# Designing an antibody Fv against a Nonomuraea DUF3558 domain-containing protein

Target (residues named without a prefix): MKGHIFSPIATITALLLLAACQEQTSPPVNTTPLPSVAAPPYICDYIPLGAVQLMTGIREPIVKGNFDLTVGKELDGKNYGTGGCWIYQPTGNKSKVLQISLSPAGSKQEVEWEISQGAKPLPEIIPGAIGHYSQDGSADNAQASAVLVHGLNEVIVDLIHGVKGRDNAADAAALMELIAPKLIPGATPTTEKTRD

Starting Fv (heavy chain H: and light chain L:, each numbered sequentially): VH: EVQLVESGGGLVQPGGSLRLSCAASGFDISTDYIHWVRQAPGKGLEWVARIRKLGGSIRYADSVKGRFTISADTSKNTAYLQMNSLRAEDTAVYYCSRELWIGGNFLEVWGQGTLVTVSS VL: DIQMTQSPSSLSASVGDRVTITCRASQDIIIFLAWYQQKPGKAPKLLIYSAYILQSGVPSRFSGSRSGTDFTLTISSLQPEDFATYYCQQSLSGIWTFGQGTKVEIK

Computed backbone of the complex, before any changes:
Amino acid sequence: MKGHIFSPIATITALLLLAACQEQTSPPVNTTPLPSVAAPPYICDYIPLGAVQLMTGIREPIVKGNFDLTVGKELDGKNYGTGGCWIYQPTGNKSKVLQISLSPAGSKQEVEWEISQGAKPLPEIIPGAIGHYSQDGSADNAQASAVLVHGLNEVIVDLIHGVKGRDNAADAAALMELIAPKLIPGATPTTEKTRD
Amino acid sequence: EVQLVESGGGLVQPGGSLRLSCAASGFDISTDYIHWVRQAPGKGLEWVARIRKLGGSIRYADSVKGRFTISADTSKNTAYLQMNSLRAEDTAVYYCSRELWIGGNFLEVWGQGTLVTVSS
Amino acid sequence: DIQMTQSPSSLSASVGDRVTITCRASQDIIIFLAWYQQKPGKAPKLLIYSAYILQSGVPSRFSGSRSGTDFTLTISSLQPEDFATYYCQQSLSGIWTFGQGTKVEIK
């Protein structure tokens, strides 16, 4: 009588079941707030490079422009300046990502009107200064602007291409807080902030 | 090369509407102030409106406030002037212009203009 | 609104003449003044911005000056291509205004 039942079962489960559900599309965005104190190195003599790197995500930006803080005194005996700083992506289409301007275009009435239309007020960065900030469109376009007026001077910070996932409006406002005390001729910083 | 080109002018009856376009090339319209300036036949220049898309700043001359609307479409790199409730005194060549940002508010780049005629 | 009073409204001059055009602002506008040239059937062309500064490509015979609220455009030696209408324009924020223009004609 035969009694042999065969079939050792080879359980060869050659699985390349790697990978199926891979919604990992990118690393987390760096959400570190901008520094509260301006520190070197600077671009355009006044703009902290570390802040620009955080708010744009660009380690080595292309930078153009300069500021003249003495032009008002030289021409009129008045405290106003001019100039700008333009920041570009170094690769790809090399688009402008951030711009800062200083001009003798200061108007408190303009700022008050923009706030009445829904722009958020800036804190009093400099005694007697008034400003606003806003984000343009949905958070998906990563754009923001801040404007500050002190005396004759207007400073504008335009974040044209920020970092998706950061608070780009807060970044524009924070950069204004870092730069305005030094950039505006004759300004005195608010005493509750660190001096620089 | 930086250019602005106006279009959309024509003949319209009083109370009618027109939409003017200002197509920009060589720069991103969203980053600059764009202005409309008009000139009635044989008359001087009159500032009409401005827009700064980034930052949301819009202004109008009193003569057009409530009737005209300035806007911009960044995907088409184009600004617009919607003109409603047109009057005979709105007859003019309409220019669009780009403001140079540094050194004060002044108009560096101009289009060729588009004629709007409002008559019965 | 800030009014710009431009004078004269017209003038006749010969090639080689020194030409002076003035604008007075109704209030202090500091350096927020530009000068434009316009030829018939053409758009205006920026000549001088910030009261003093020549736009790129503008000949050095054009100059701007300021005394308080009085602004002056000077053409040191008039050339045939300078027969045109000239406008001043104030740009102290908000609402912009032009002078009425000065037509410079051949004598």

All structures and changes in binding were predicted, not measured.

Mutant 1. H:Arg52→Asn replaced a CDR-H2 arginine that hydrogen-bonded to Ser145 and formed a salt bridge with Asp158, both on target strands. What it produced was much weaker predicted binding than the starting design, which remained the reference. The mutant could not be placed reliably on the target, but asparagine probably lacked the reach and charge to engage Asp158.

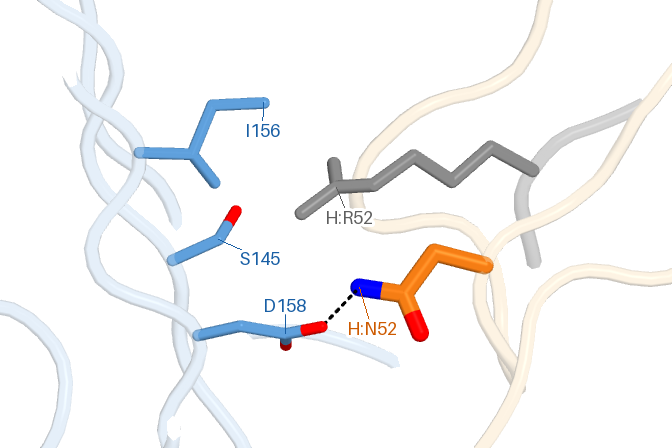
H:Arg52→Asn beside Ser145, Ile156 and Asp158, with the old side chain gray, the new one orange and target residues blue. The close-ups each come from a single predicted structure, whose polar contacts are dashed; the discussion ignores those that don't recur across predictions.

Mutant 2. H:Arg59→His altered a CDR-H2 residue that paired with Glu110 and lay against Trp113 on a target helix. The predicted effect on binding was detrimental, and the substitution was dropped. Histidine hydrogen-bonded to Glu110 but left Trp113, and H:Arg50 lost its own Glu110 salt bridge. A shorter, mostly neutral side chain apparently suited this acidic helix less well.

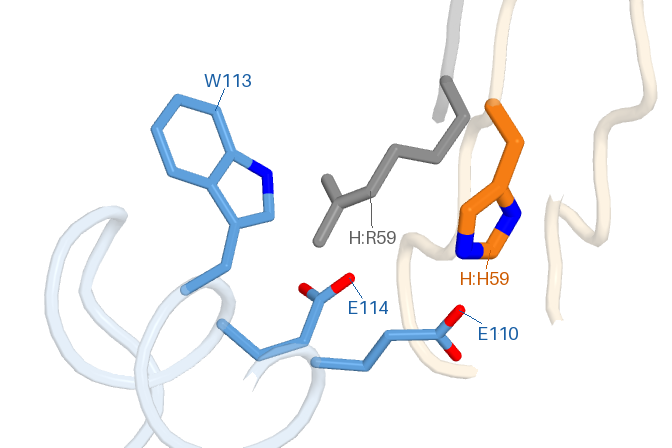
H:Arg59→His with Glu110, Trp113 and Glu114.

Mutant 3. H:Asn105→Arg changed a CDR-H3 residue that only grazed Ala105. Against the reference, this mutant won on predicted affinity and took its place. Arginine rested against Ala105 and formed a salt bridge with Glu154, while H:Arg50 gained one with Glu114. The long cationic side chain probably exploited a carboxylate beyond asparagine's reach.

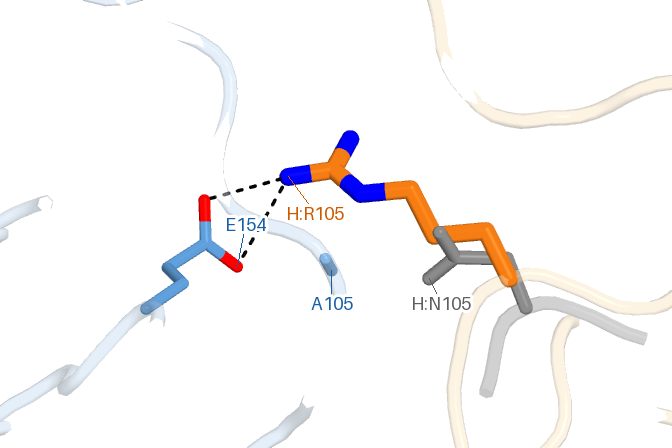
H:Asn105→Arg with Ala105 and Glu154.

Mutant 4. H:Arg52→His + H:Gly56→Lys replaced the partner of Asp158 and a CDR-H2 glycine that skimmed Glu114. The pair was flagged for a large predicted affinity loss and discarded. Histidine hardly reached Asp158, and lysine only brushed Gln135 and Asp136. The missing salt bridge was a plausible cause, although the two substitutions were not separated.

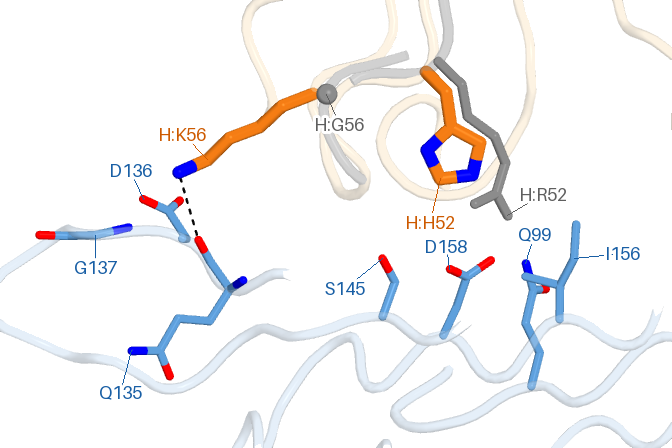
H:Arg52→His + H:Gly56→Lys with Gln135, Asp136, Ser145 and Asp158.

Mutant 5. H:Arg52→Ile put a branched hydrocarbon in place of the arginine paired with Asp158. The result was much weaker predicted binding, so arginine stayed. Isoleucine scarcely met Asp158, the pose shifted, and H:Arg50 lost its salt bridges to the helix. H:Lys53 took over Asp158, but a nearby charge seemingly could not replace arginine at this position.

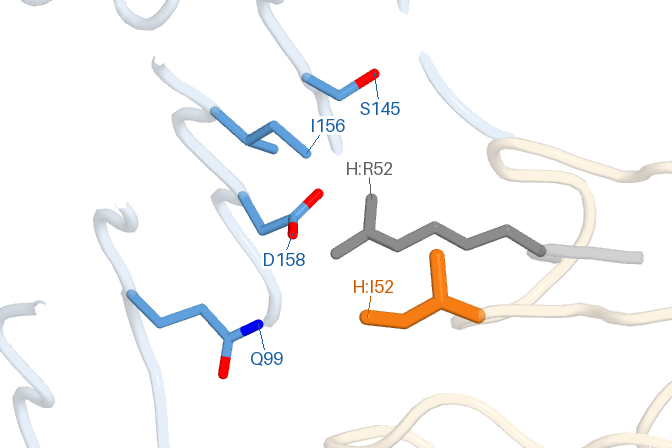
H:Arg52→Ile with Gln99, Ser145, Ile156 and Asp158.

Mutant 6. H:Gly103→His added a side chain where CDR-H3 lightly touched Thr82, Ser103 and Pro104. The predicted effect on binding was neutral, and glycine was retained. Histidine made the same faint contacts, suggesting room for a ring but no useful partner for it.

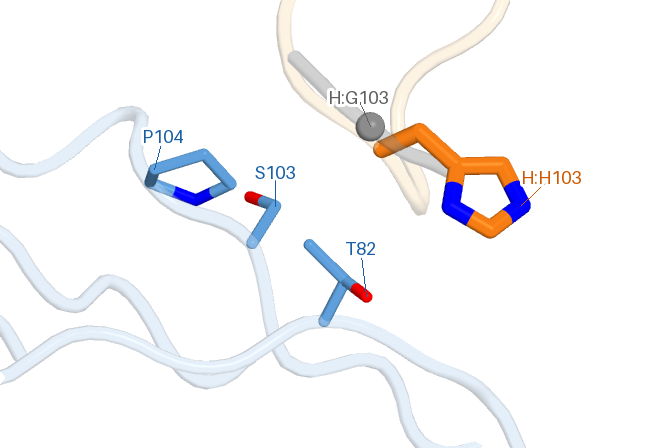
H:Gly103→His with Thr82, Ser103 and Pro104.

Mutant 7. H:Arg59→Leu replaced the arginine spanning Glu110 and Trp113. Against the reference, the mutant lost on predicted affinity and was set aside. Leucine held no stable target contact, and H:Arg50 let go of Glu114, although H:Arg105 picked up Glu110. As with histidine, lost length and charge were the likely cause.

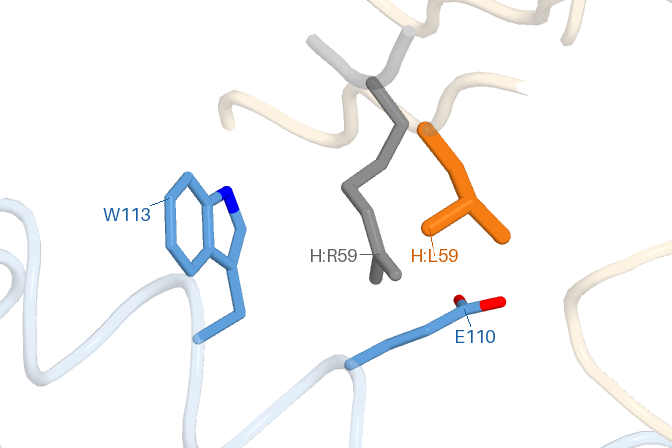
H:Arg59→Leu with Glu110 and Trp113.

Mutant 8. H:Ser30→Leu + H:Ile102→Phe changed a CDR-H1 serine with no lasting target contact and a CDR-H3 isoleucine lying against Gly83 and Trp86. The pair was flagged for a predicted affinity gain and entered the reference. Leucine reached Gln143, while phenylalanine covered Gly84 as well as Gly83 and Trp86. Larger nonpolar side chains probably buried more surface, but neither could be credited alone.

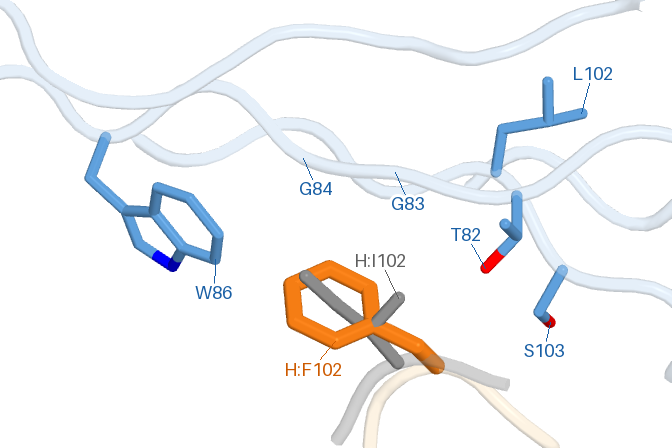
H:Ile102→Phe with Gly83, Gly84 and Trp86.

Mutant 9. L:Ile53→Trp enlarged a CDR-L2 residue resting against Leu75 in a target loop. This produced tighter predicted binding and was carried forward. Tryptophan kept the Leu75 contact, L:Ile31 joined it there, and L:Phe32 reached Leu152. The broad indole may have seated the light chain more snugly against these hydrophobic loop residues.

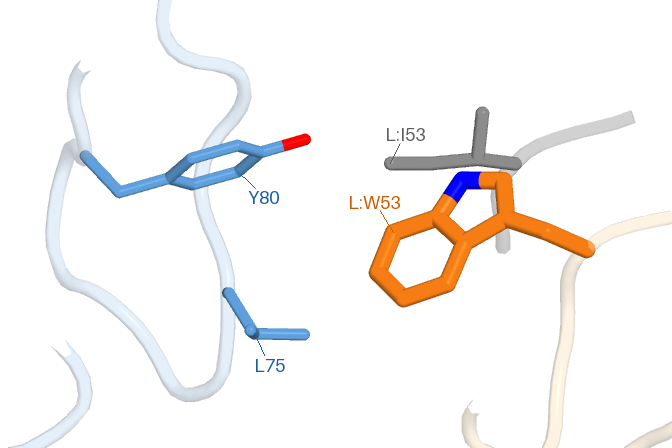
L:Ile53→Trp with Leu75 and Tyr80.

Mutant 10. L:Ile30→Asp introduced a charge where CDR-L1 brushed Leu152. The computed effect on binding was neutral, leaving the reference unchanged. Aspartate met Leu152 and formed a salt bridge with Lys78, but framework residue L:Arg66 now lay near that like-charged lysine, and L:Ile31 left Leu75. The gains and losses may have cancelled.

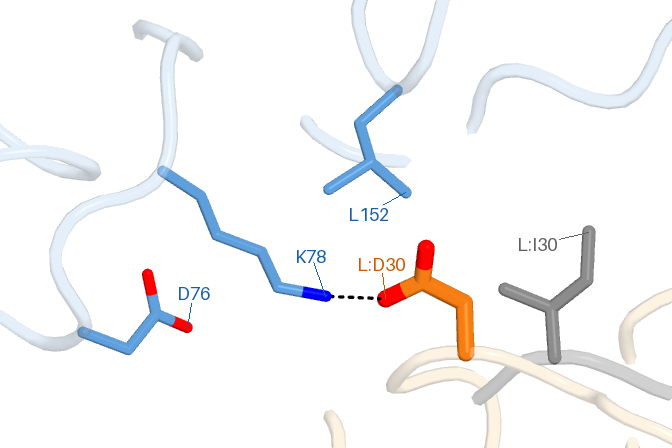
L:Ile30→Asp with Asp76, Lys78 and Leu152.

Mutant 11. H:Arg59→Ile replaced an arginine whose steady contact in the current reference was Trp113. The mutant lost heavily on predicted affinity and was rejected. Isoleucine lay against Glu110 instead, while H:Leu30 and H:Leu54 both left Gln143. Every replacement here had lost Trp113, suggesting that arginine's reach to that ring mattered beyond any salt bridge.

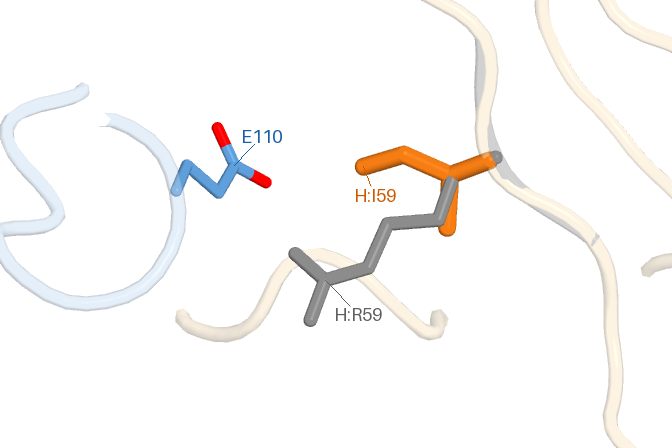
H:Arg59→Ile with Glu110, the old binder superimposed on the new pose.

Mutant 12. L:Tyr52→Ser removed a CDR-L2 ring that made only glancing contact with Leu75. It was flagged as leaving predicted affinity about the same and was not adopted. Serine made no persistent target contact, so the tyrosine had probably contributed little.

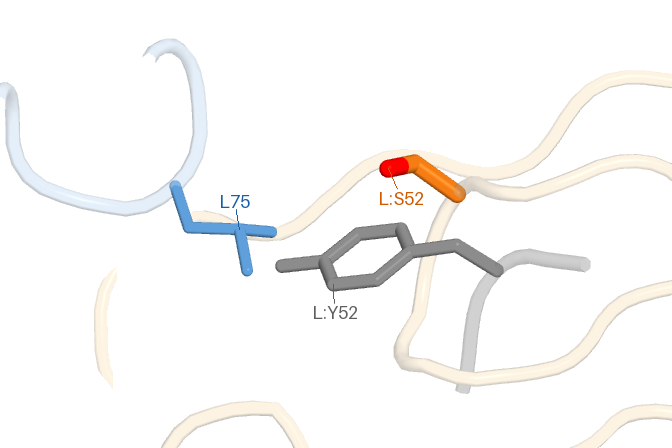
L:Tyr52→Ser with Leu75.

Mutant 13. H:Trp101→Val + L:Leu92→Ala shrank two residues. The CDR-H3 tryptophan had covered Gln99, Ile100, Ser101 and Ile156, while the CDR-L3 leucine met Gln109 and hydrogen-bonded through its backbone to Ser107. Predicted binding was essentially unaltered, and the reference stood. Valine retained only Ile156, and alanine just grazed Ser107 and Gln109. The contacts did not explain this tolerance.

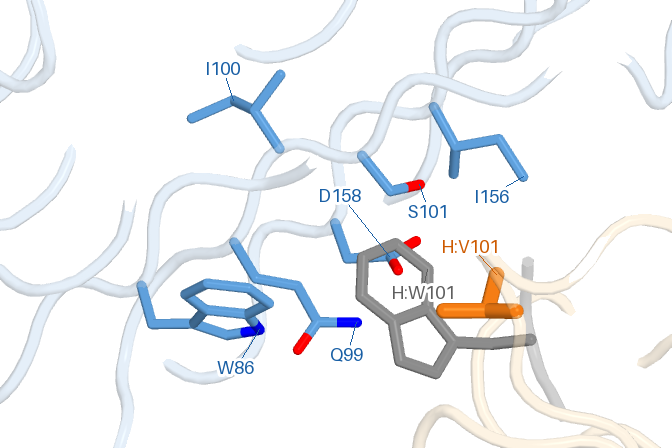
H:Trp101→Val with Gln99, Ile100, Ser101 and Ile156.

Mutant 14. L:Ile30→Asp + L:Ser93→Asp placed carboxylates where CDR-L1 skimmed Leu152 and CDR-L3 skimmed Gln109 and Glu110. The predicted effect on binding was neutral, and neither was kept. L:Asp30 again paired with Lys78, while L:Asp93 remained only loosely in touch with the target. Comparison with mutant 10 suggested that the second aspartate made little difference.

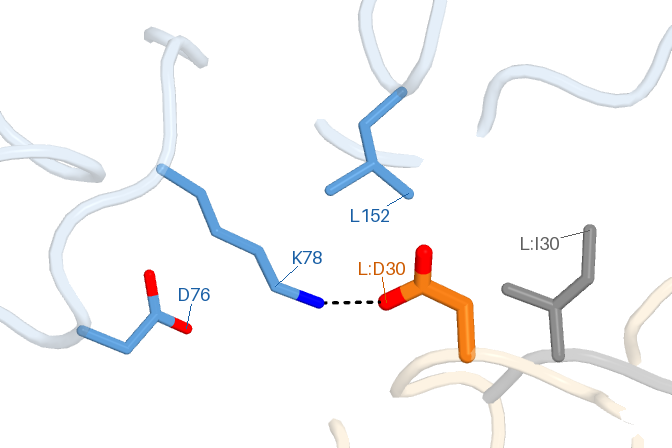
L:Ile30→Asp with Asp76, Lys78 and Leu152.

Mutant 15. H:Ser57→Lys replaced a CDR-H2 serine hydrogen-bonded to Glu114. Against the reference, the mutant tied on predicted affinity, so serine stayed. Lysine merely brushed Glu114 and His132, and H:Arg50 lost its Glu114 salt bridge. An added positive charge apparently offered no net benefit without suitable geometry.

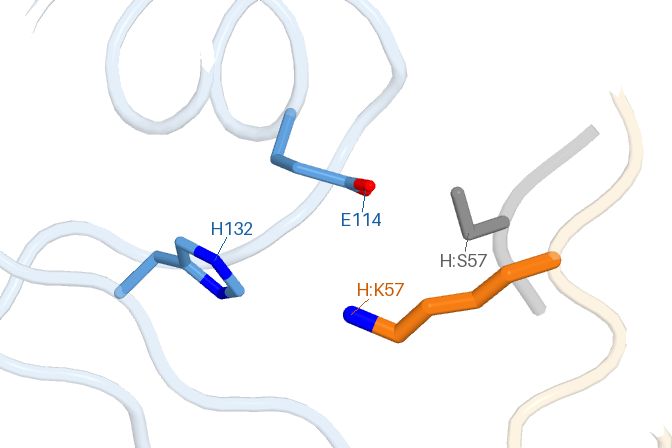
H:Ser57→Lys with Glu114 and His132.

Mutant 16. H:Leu54→Phe + L:Tyr52→Pro changed a CDR-H2 leucine nestled against Gln143, Ala144, Ser145 and Asp158, along with the tyrosine at the edge of Leu75. The pair was flagged for a large predicted affinity loss and discarded. Phenylalanine exchanged Ala144 and Ser145 for Asp136, proline met Leu75, and H:Leu30 left Gln143. The ring may have fitted the strands poorly, or proline may have strained CDR-L2. The earlier tolerance of serine did not clear proline.

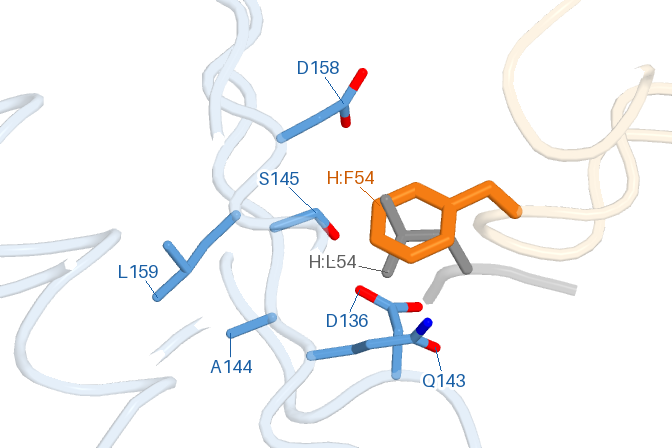
H:Leu54→Phe with Asp136, Gln143, Ala144, Ser145 and Asp158.

The best design overall was mutant 9, carrying H:Ser30→Leu + H:Ile102→Phe + H:Asn105→Arg + L:Ile53→Trp. It was predicted to bind far better than the starting Fv, and its interface was modelled with confidence.

Final sequence: VH: EVQLVESGGGLVQPGGSLRLSCAASGFDILTDYIHWVRQAPGKGLEWVARIRKLGGSIRYADSVKGRFTISADTSKNTAYLQMNSLRAEDTAVYYCSRELWFGGRFLEVWGQGTLVTVSS VL: DIQMTQSPSSLSASVGDRVTITCRASQDIIIFLAWYQQKPGKAPKLLIYSAYWLQSGVPSRFSGSRSGTDFTLTISSLQPEDFATYYCQQSLSGIWTFGQGTKVEIK

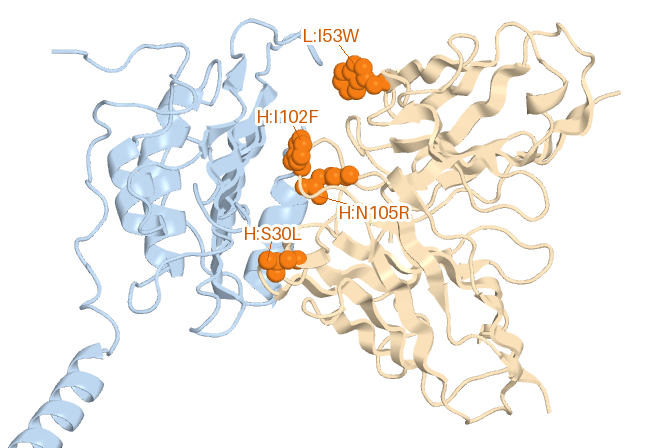
The final complex, with the target pale blue, the binder pale orange and side chains that differ from the start as orange spheres.

The predictions favored long, positively charged side chains facing this target's acidic strands and helix: H:Arg52 at Asp158 and Ser145, H:Arg105 at Glu154 and Glu110, and H:Arg59 along Trp113. H:Arg50, never varied, paired with Glu110 and Glu114. Around these arginines, the predictions favored nonpolar bulk, with L:Trp53 against Leu75 and the jointly tested H:Leu30 and H:Phe102, which finally lay against Gln143 and Ser101.

The clearest changes to avoid were shorter, uncharged replacements for H:Arg52 or H:Arg59, along with H:Leu54→Phe + L:Tyr52→Pro in combination. Extra charge at H:57, L:30 or L:93 brought no predicted gain, even where a salt bridge formed, so charge appeared most useful where an arginine could reach a target carboxylate without disturbing its neighbors.